Tuning an antibody Fv against a plant HMA domain

The target is an HMA domain-containing protein from a flowering plant: MADMQIVLSGRKIEAQYVEMKVPLYSYGCEKKIKKALLHLKGIHSVQVDYHQQKVTVWGICNREDVLAAVRKKRRAARF

The starting antibody Fv is: VH: QVQLVQSGAEVKKPGSSVKVSCKASGYTLADYYLHWVRQAPGQGLEWIGWIYAKYGLIEYNEKFKGKATITADESTNTAYMELSSLRSEDTAVYYCARQKGDEFFAYWGQGTLVTVSS VL: DIQMTQSPSTLSASVGDRVTITCRSSQSLTDDDGDDDFEWYQQKPGKAPKLLIYKASNLNSGVPARFSGSGSGTEFTLTISSLQPDDFATYYCFQYYNSDLTFGQGTKVEVK

The two are predicted to dock like this:
């Protein structure tokens, strides 16, 4: 598969894994985070690890847009 | 058994600072959310913030940003909350509390009374 | 911000009474799993608060069966079916739906 970088509106969009530390307070957090991310185009998978407080996203995306979407639900989230 | 033991009561003058400690036993403090909650005399409960020390995650109630600083020392299994620029309205009992899954305040410290008076 | 408003602020009651306390949130607290991000706490003077009800309706371990929680979304109720002397206390609702964790202002249940 050729890796292709797509630039839209001055933002870098590429295939990547985005790893974030995310406050995952409760067992309901997984669906809440996944739903927030499904509104972004190009997201292929979302993995949530409660024990490590970690969310990993695979897709054709801008990493800053991914973090911003998560931060709407969990303000303290970060790379 | 899980236990949280806080430092003793403090009497402070306006403009000074105070650092309240919360020593955990029976578990590793860094592996759980630890919250700080206050209660002014005759008033309700107010959430100040939390720390998840293992992953360096901290959150503050916006009201307390710039007023409270939450830290933890994993080597002593102790959390701290520092209050700066103390005013009389900061007089309250301050609690630490550990989260247990969906039970946000499952284990409580005994509380620390901070009195700010001139 | 989510506002949490309890009613009444103070309630006078006698042993044996049925007591009902209401908490209203300014927006829905129902998460995407269908659970409510909502708890009830009890506090006696000079003591730390104690969890009574989690996820709006689940009784915490060691809490007497006379306590129950009901409601969903924006309106929640704590009920004490037959008030006991140990139940004179202040009750707080609590939400964790968003990052600004918030208690209600409290409801004091006092002897009539």
């Amino acid at each position: 598969m050729a890796d292709m970088q797509i630039v839209l509106s001055g933002r870098k969009i590429e295939a990547q894994y985005v790893e974030m530390k995310v406050p995952l307070y409760s067992y309901g957090c997984e669906k809440k985070i996944k739903k927030a991310l499904l509104h972004l185009k190009g997201i292929h998978s979302v993995q949530v690890d409660y024990h490590q407080q970690k969310v990993t996203v695979w897709g054709i995306c801008n990493r800053e847009d991914v973090l911003a979407a998560v931060r709407k639900k969990r303000r303290a989230a970060r790379f | 058994q899980v236990q949280l033991v806080q430092s003793g009561a403090e009497v402070k003058k306006p403009g000074s600072s105070v650092k309240v400690s919360c020593k955990a036993s029976g578990y590793t403090l860094a592996d759980y959310y630890l919250h700080w909650v206050r209660q002014a005399p005759g008033q309700g409960l107010e959430w100040i913030g939390w720390i998840y020390a293992k992953y360096g995650l901290i959150e503050y109630n916006e009201k307390f940003k710039g007023k409270a600083t939450i830290t933890a020392d994993e080597s002593t299994n102790t959390a701290y909350m520092e209050l700066s620029s103390l005013r009389s309205e900061d007089t309250a009992v301050y609690y630490c509390a550990r989260q247990k899954g969906d039970e946000f305040f499952a284990y409580w410290g005994q509380g620390t009374l901070v009195t700010v008076s001139s | 911000d989510i506002q949490m408003t309890q009613s009444p602020s103070t309630l006078s009651a006698s042993v044996g009474d049925r007591v009902t306390i209401t908490c209203r949130s300014s927006q829905s607290l129902t998460d995407d799993d269908g659970d409510d991000d909502f708890e009830w706490y009890q506090q006696k003077p000079g003591k730390a608060p104690k969890l009574l009800i989690y996820k709006a309706s689940n009784l915490n371990s060691g809490v007497p069966a006379r306590f129950s929680g009901s409601g969903s979304g924006t309106e929640f109720t704590l009920t004490i079916s037959s008030l006991q002397p140990d139940d004179f206390a202040t009750y707080y609702c609590f939400q964790y739906y968003n990052s600004d964790l918030t208690f209600g202002q409290g409801t004091k249940v006092e002897v009539k």

Numbering is sequential along each chain. Antibody residues carry a VH or VL prefix, and the rest belong to the target. At the start, aromatic VH side chains gather around the target's P23 to Y25 loop and Q53 on a nearby strand. Acidic residues face K31, K32 and K35 on a helix, and R75 in another loop.

All structures and binding outcomes here are computed predictions, not measurements. Each variant is built on, and compared with, the best design so far, called the parent sequence.

What does VH F104→W / VL D37→Q / VL S99→D do? In the parent sequence, VH F104 rests against Y25, VL D37 forms a salt bridge with K32, and VL S99 hydrogen-bonds to the R75 backbone.

Prediction: A large predicted loss. The antibody can no longer be placed reliably on the target, and the three swaps' effects cannot be separated.

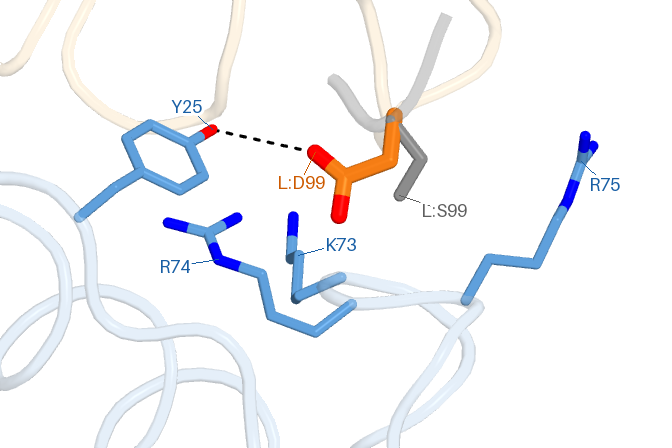
VL S99→D near Y25, R74 and R75, with the old side chain gray, the new one orange and target residues blue. Dashes in these pictures mark polar contacts in a single prediction; some don't hold up in repeat predictions, and the text doesn't count them.

What about VH L57→M? This CDR-H2 leucine lies against K21 and P23.

Prediction: Predicted affinity rises sharply, and the swap enters the parent sequence. Methionine keeps both contacts and also reaches Q53, probably because its unbranched, flexible chain follows the surface better. Elsewhere, VH D102 gains a hydrogen bond to S26, while VH Q99 loses one to the Y25 backbone.

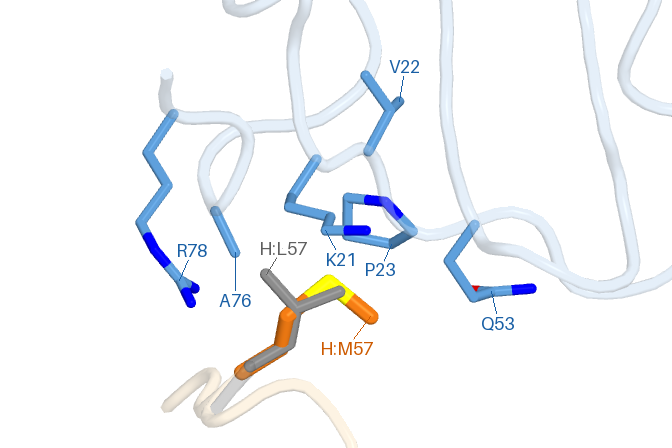
VH L57→M beside target K21, P23 and Q53.

How does VH Y52→P fare? The tyrosine, also in CDR-H2, leans on Q53.

Prediction: It is expected to hurt badly, and no dependable binding pose emerges. Proline removes the aromatic ring and restricts the backbone, either of which could unsettle the loop.

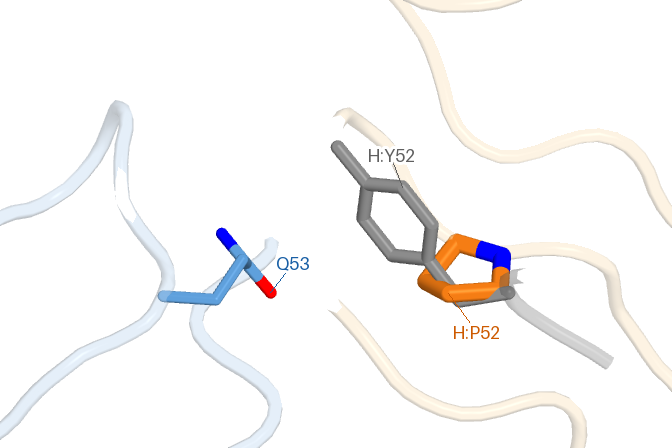
VH Y52→P beside target Q53.

What happens with VH Y33→W? This CDR-H1 tyrosine contacts P23, Y25 and Q53, and hydrogen-bonds to Q53 and the L24 backbone.

Prediction: Predicted affinity falls. Tryptophan covers the same residues and presses against L24, but makes neither hydrogen bond. Extra ring surface seems a poor substitute for the tyrosine hydroxyl.

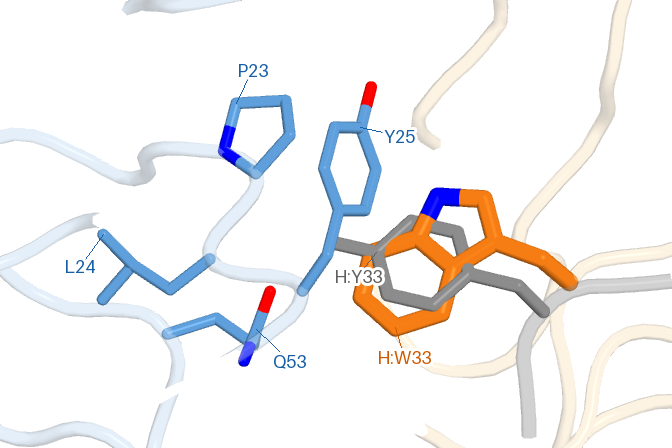
VH Y33→W among target P23, L24, Y25 and Q53.

What does an aromatic ring do in VH M57→F? The methionine touches K21, P23 and Q53.

Prediction: A large predicted loss. Phenylalanine retains those neighbors and adds V22, but surrounding contacts shift, with VH W50 leaving A76 and VH D102 releasing S26. The rigid ring may fit only by displacing other parts of the interface.

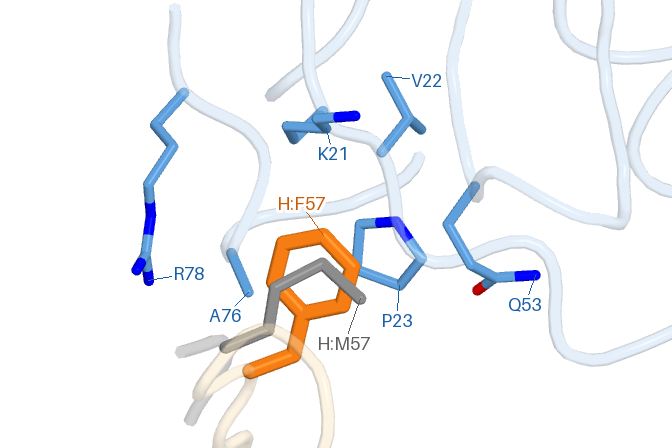
VH M57→F with target K21, V22, P23 and Q53.

What comes of VH Y55→F? The tyrosine sits against Q52 and Q53, hydrogen-bonds to the H51 backbone, and bonds to R78 through its own backbone.

Prediction: A predicted gain, so it joins VH M57 in the parent sequence. The ring stays against Q52 and Q53, the H51 and R78 bonds go, and its backbone now bonds to K21. The ring appears to be the useful part here, and the hydroxyl may not repay the cost of shedding water.

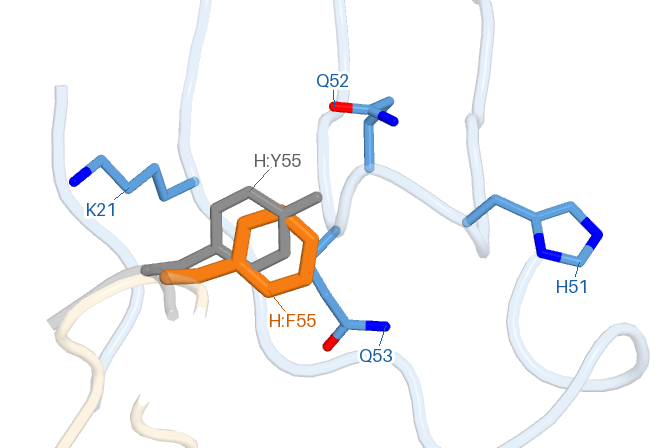
VH Y55→F near target K21, H51, Q52 and Q53.

How does CDR-H3 respond to VH G101→P? The glycine only grazes Y25.

Prediction: Predicted affinity decreases. Proline reaches Y27 and Y50, and other residues gain contacts with Y25, but neighboring VH D102 loses its bond to S26. A stiffer backbone may hold the loop in a less suitable shape.

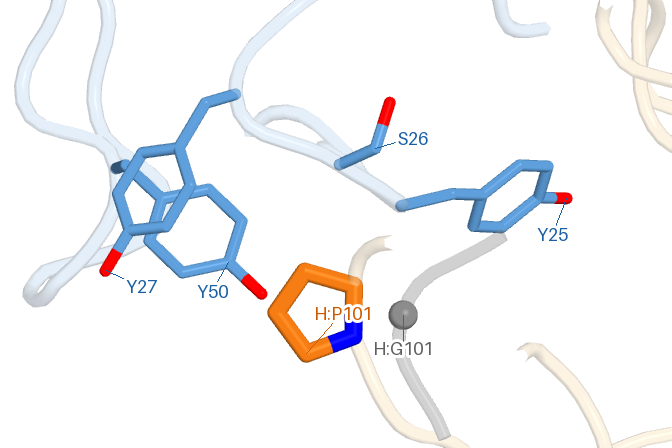
VH G101→P with target Y25, S26, Y27 and Y50.

What about VH D102→Y / VH F104→L / VL D37→F? The old residues supply, respectively, a hydrogen bond to S26, packing against Y25 and a salt bridge to K32.

Prediction: The combination is expected to hurt greatly. VH Y102 meets Y27 and VL F37 meets G28, C29 and K32, while VH L104 hardly reaches Y25. The new packing probably cannot replace two polar interactions and an aromatic contact, though no single swap can be blamed.

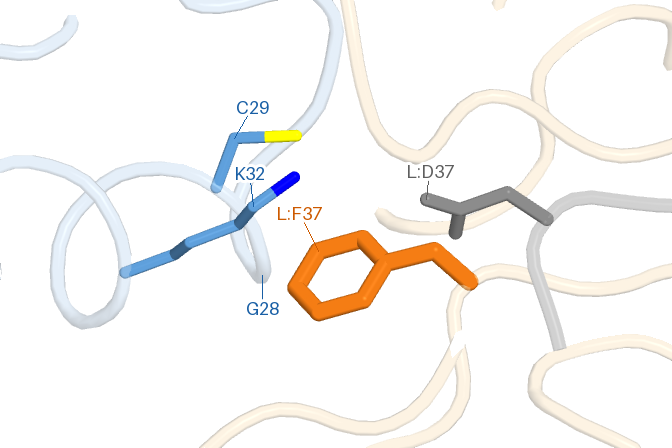
VL D37→F beside target G28, C29 and K32.

What follows from VH Y33→V / VH F55→K / VL D31→E? VH Y33 bridges the P23 loop and Q53, VH F55 covers Q52 and Q53, and VL D31 pairs with K32.

Prediction: Predicted affinity falls steeply, leaving no trustworthy pose to inspect. Removing two aromatic rings and adding positive charge near a basic target are both plausible causes.

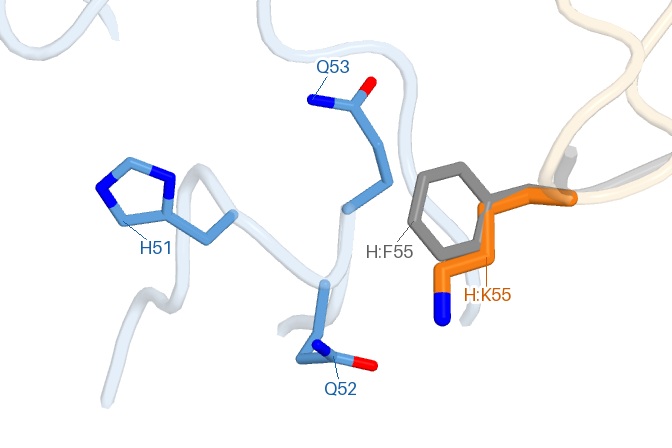
VH F55→K, overlaid on the parent's pose, near target H51, Q52 and Q53.

What does VH E59→D / VL S99→D / VL L101→F do? VH E59 forms a salt bridge with R75 and touches A76, VL S99 bonds to the R75 backbone, and VL L101 has no consistent contact.

Prediction: Predicted affinity increases, and all three swaps are carried forward. VH D59 keeps the glutamate's contacts, and VL F101 only brushes Y25 and R75. VL D99 gains a salt bridge to R74 and a hydrogen bond to Y25, while VL D32 and VL N98 now engage K73. Better charge pairing is a likely explanation, but the credit belongs to the set. VL S99→D also appears in the first variant, which shows how little a combined result says about one member.

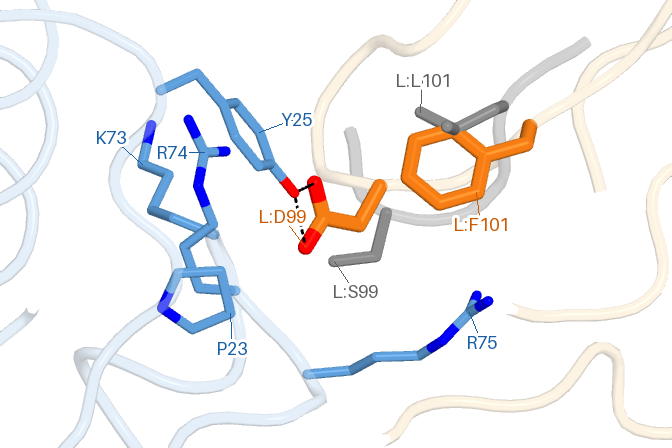
VL S99→D / VL L101→F near target Y25, K73, R74 and R75.

What is the effect of removing a charge with VL D33→S? In the current parent sequence, this aspartate only skims G28 and K31.

Prediction: Predicted affinity is essentially unchanged, and the swap is not kept. Serine stays at the fringe of K31, which suggests this charge contributes little. VL D31 also loses its salt bridge to K32 at no evident cost.

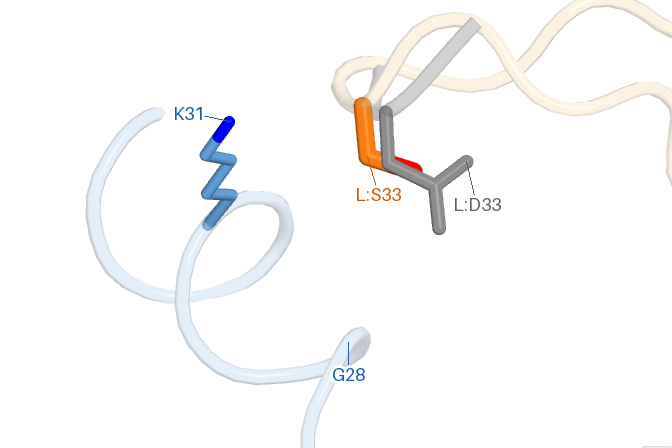
VL D33→S near target G28 and K31.

How does VH D59→E / VH Q99→N / VL Y96→G fare? VH D59 contacts R75 and A76, VH Q99 lightly touches Y25, and VL Y96 has no lasting target contact.

Prediction: A large predicted loss. VH E59 keeps the R75 salt bridge and VH N99 bonds to the Y25 backbone, so their own contacts do not explain it. VL D32 does lose K73, and removing the VL Y96 ring may deprive the loops of internal support.

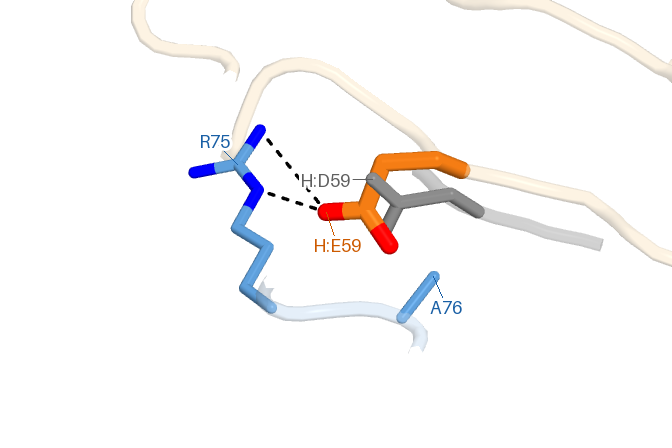
VH D59→E beside target R75 and A76.

What happens with VH F104→V / VL D32→Q / VL N98→D? VH F104 lies against Y25, VL D32 pairs with K32 and K73, and VL N98 contacts the same two lysines.

Prediction: This set is expected to hurt. VL D98 forms salt bridges with K32, K73 and R74, but VL Q32 can form none, and VH V104 loses Y25. The added charge pairs apparently do not cover those losses.

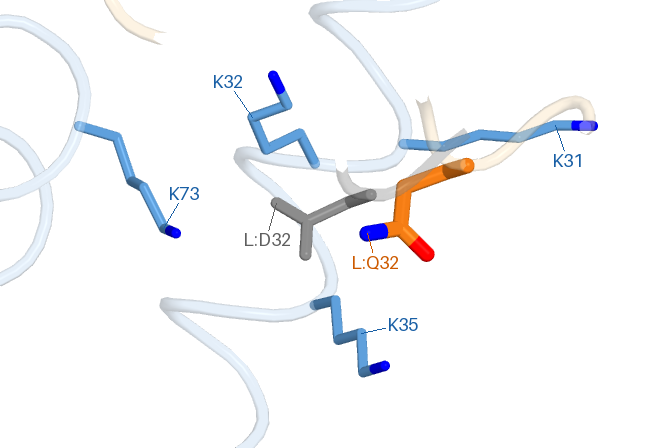
VL D32→Q among target K31, K32, K35 and K73.

What about VL D99→W? This CDR-L3 aspartate pairs with R74, hydrogen-bonds to Y25 and holds R75 through its backbone.

Prediction: Predicted affinity decreases sharply. The antibody adopts a different pose, with tryptophan lying along K73, R74 and R75 and bonding to the K72 backbone. Both serine and aspartate fit the earlier pose, so bulk probably matters alongside the lost charge.

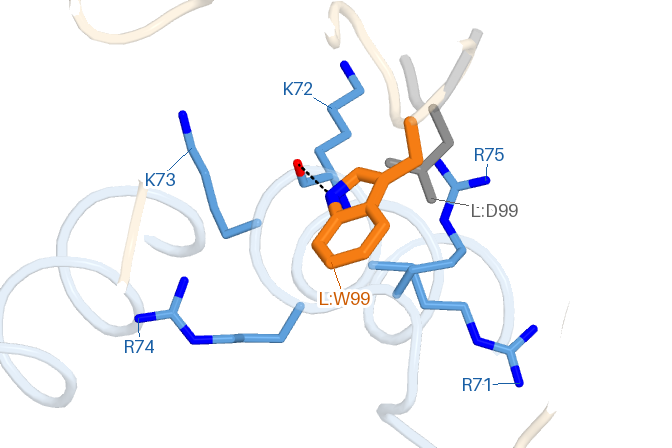
VL D99→W near target K72, K73, R74 and R75, with the parent overlaid on the variant's pose.

What does VH D59→E / VH Q99→N / VH F104→P do? VH D59 pairs with R75, while Y25 is touched lightly by VH Q99 and more fully by VH F104.

Prediction: A predicted loss. The R75 salt bridge survives and VH N99 remains marginal, but proline makes no consistent target contact. Losing the ring against Y25 may contribute, although this variant does not isolate it.

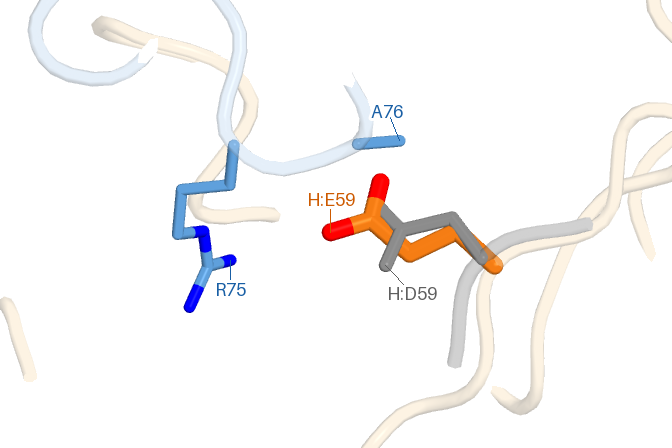
VH D59→E with target R75 and A76.

What does a polar side chain do in VH G101→N? The glycine makes only a glancing contact with Y25.

Prediction: No appreciable change in predicted affinity, so the parent sequence stands. Asparagine adds a hydrogen bond to Y50, which may be worth little more than the bonds to water it replaces.

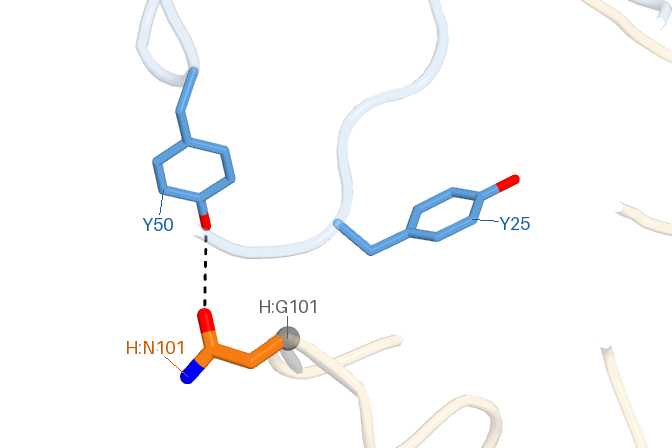
VH G101→N near target Y25 and Y50.

How does VH W50→I fare? The tryptophan rests on P23 and A76.

Prediction: A large predicted loss. Isoleucine gives up both contacts and scarcely reaches Y25, while VL D31 loses K32 and VL D32 loses K73. The broad indole ring probably spans two target loops in a way a smaller side chain cannot.

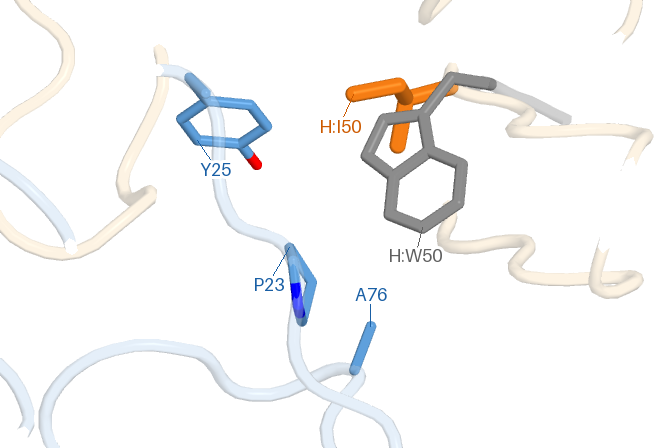
VH W50→I among target P23, Y25 and A76.

What does a negative charge do in VH M57→E? The methionine now lies against V22, P23 and Q53.

Prediction: Predicted affinity falls a long way. Glutamate leaves that patch to pair with R78, and VH Y33 loses its bond to the L24 backbone. Even on a basic target, this position seems to prefer flexible nonpolar packing to a salt bridge.

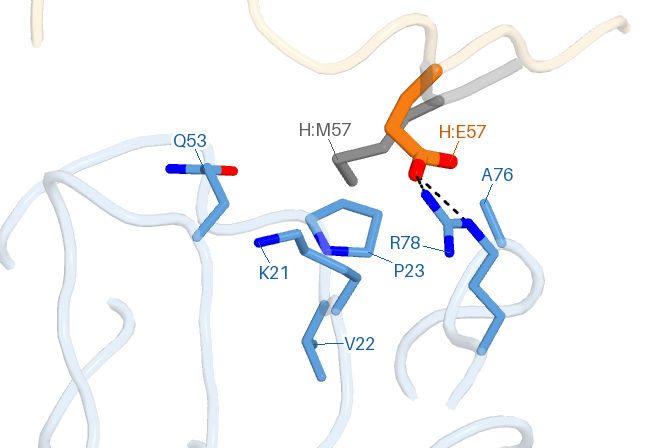
VH M57→E with target V22, P23, Q53 and R78.

The best design overall carries VH Y55→F / VH L57→M / VH E59→D / VL S99→D / VL L101→F. It shows a large predicted gain over the start, with a confidently modelled interface.

Its sequence is: VH: QVQLVQSGAEVKKPGSSVKVSCKASGYTLADYYLHWVRQAPGQGLEWIGWIYAKFGMIDYNEKFKGKATITADESTNTAYMELSSLRSEDTAVYYCARQKGDEFFAYWGQGTLVTVSS VL: DIQMTQSPSTLSASVGDRVTITCRSSQSLTDDDGDDDFEWYQQKPGKAPKLLIYKASNLNSGVPARFSGSGSGTEFTLTISSLQPDDFATYYCFQYYNDDFTFGQGTKVEVK

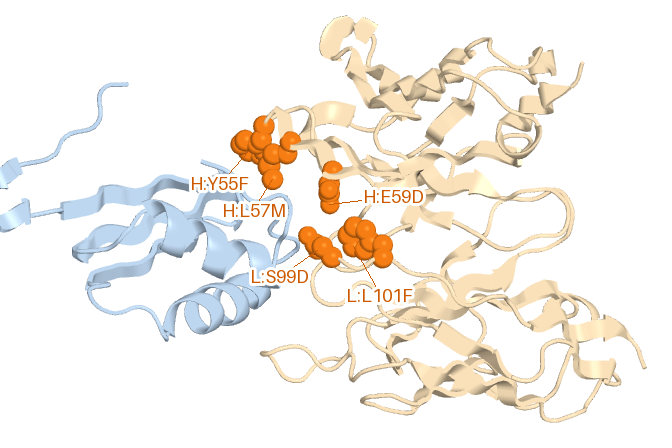
The final complex, with the target pale blue, the antibody pale orange and side chains that differ from the start as orange spheres.

Against this target, the predictions favor closely fitted, mostly aromatic packing around P23, Y25 and Q53. Single swaps support a hydrogen-bonding tyrosine at VH 33, tryptophan at VH 50, tyrosine over proline at VH 52, phenylalanine at VH 55 and flexible methionine at VH 57. VH F104 also looks worth keeping against Y25, though that evidence comes only from combined swaps.

Facing the basic residues K32, K73, R74 and R75, they favor short acidic side chains at VL 32, VL 99 and VH 59, with VL 99 the only one tested alone. They disfavor a ring or an acid at VH 57, bulk at VL 99 and proline at the tested loop positions. A new hydrogen bond or salt bridge is not expected to help automatically, especially when it costs the packing around P23 and Y25.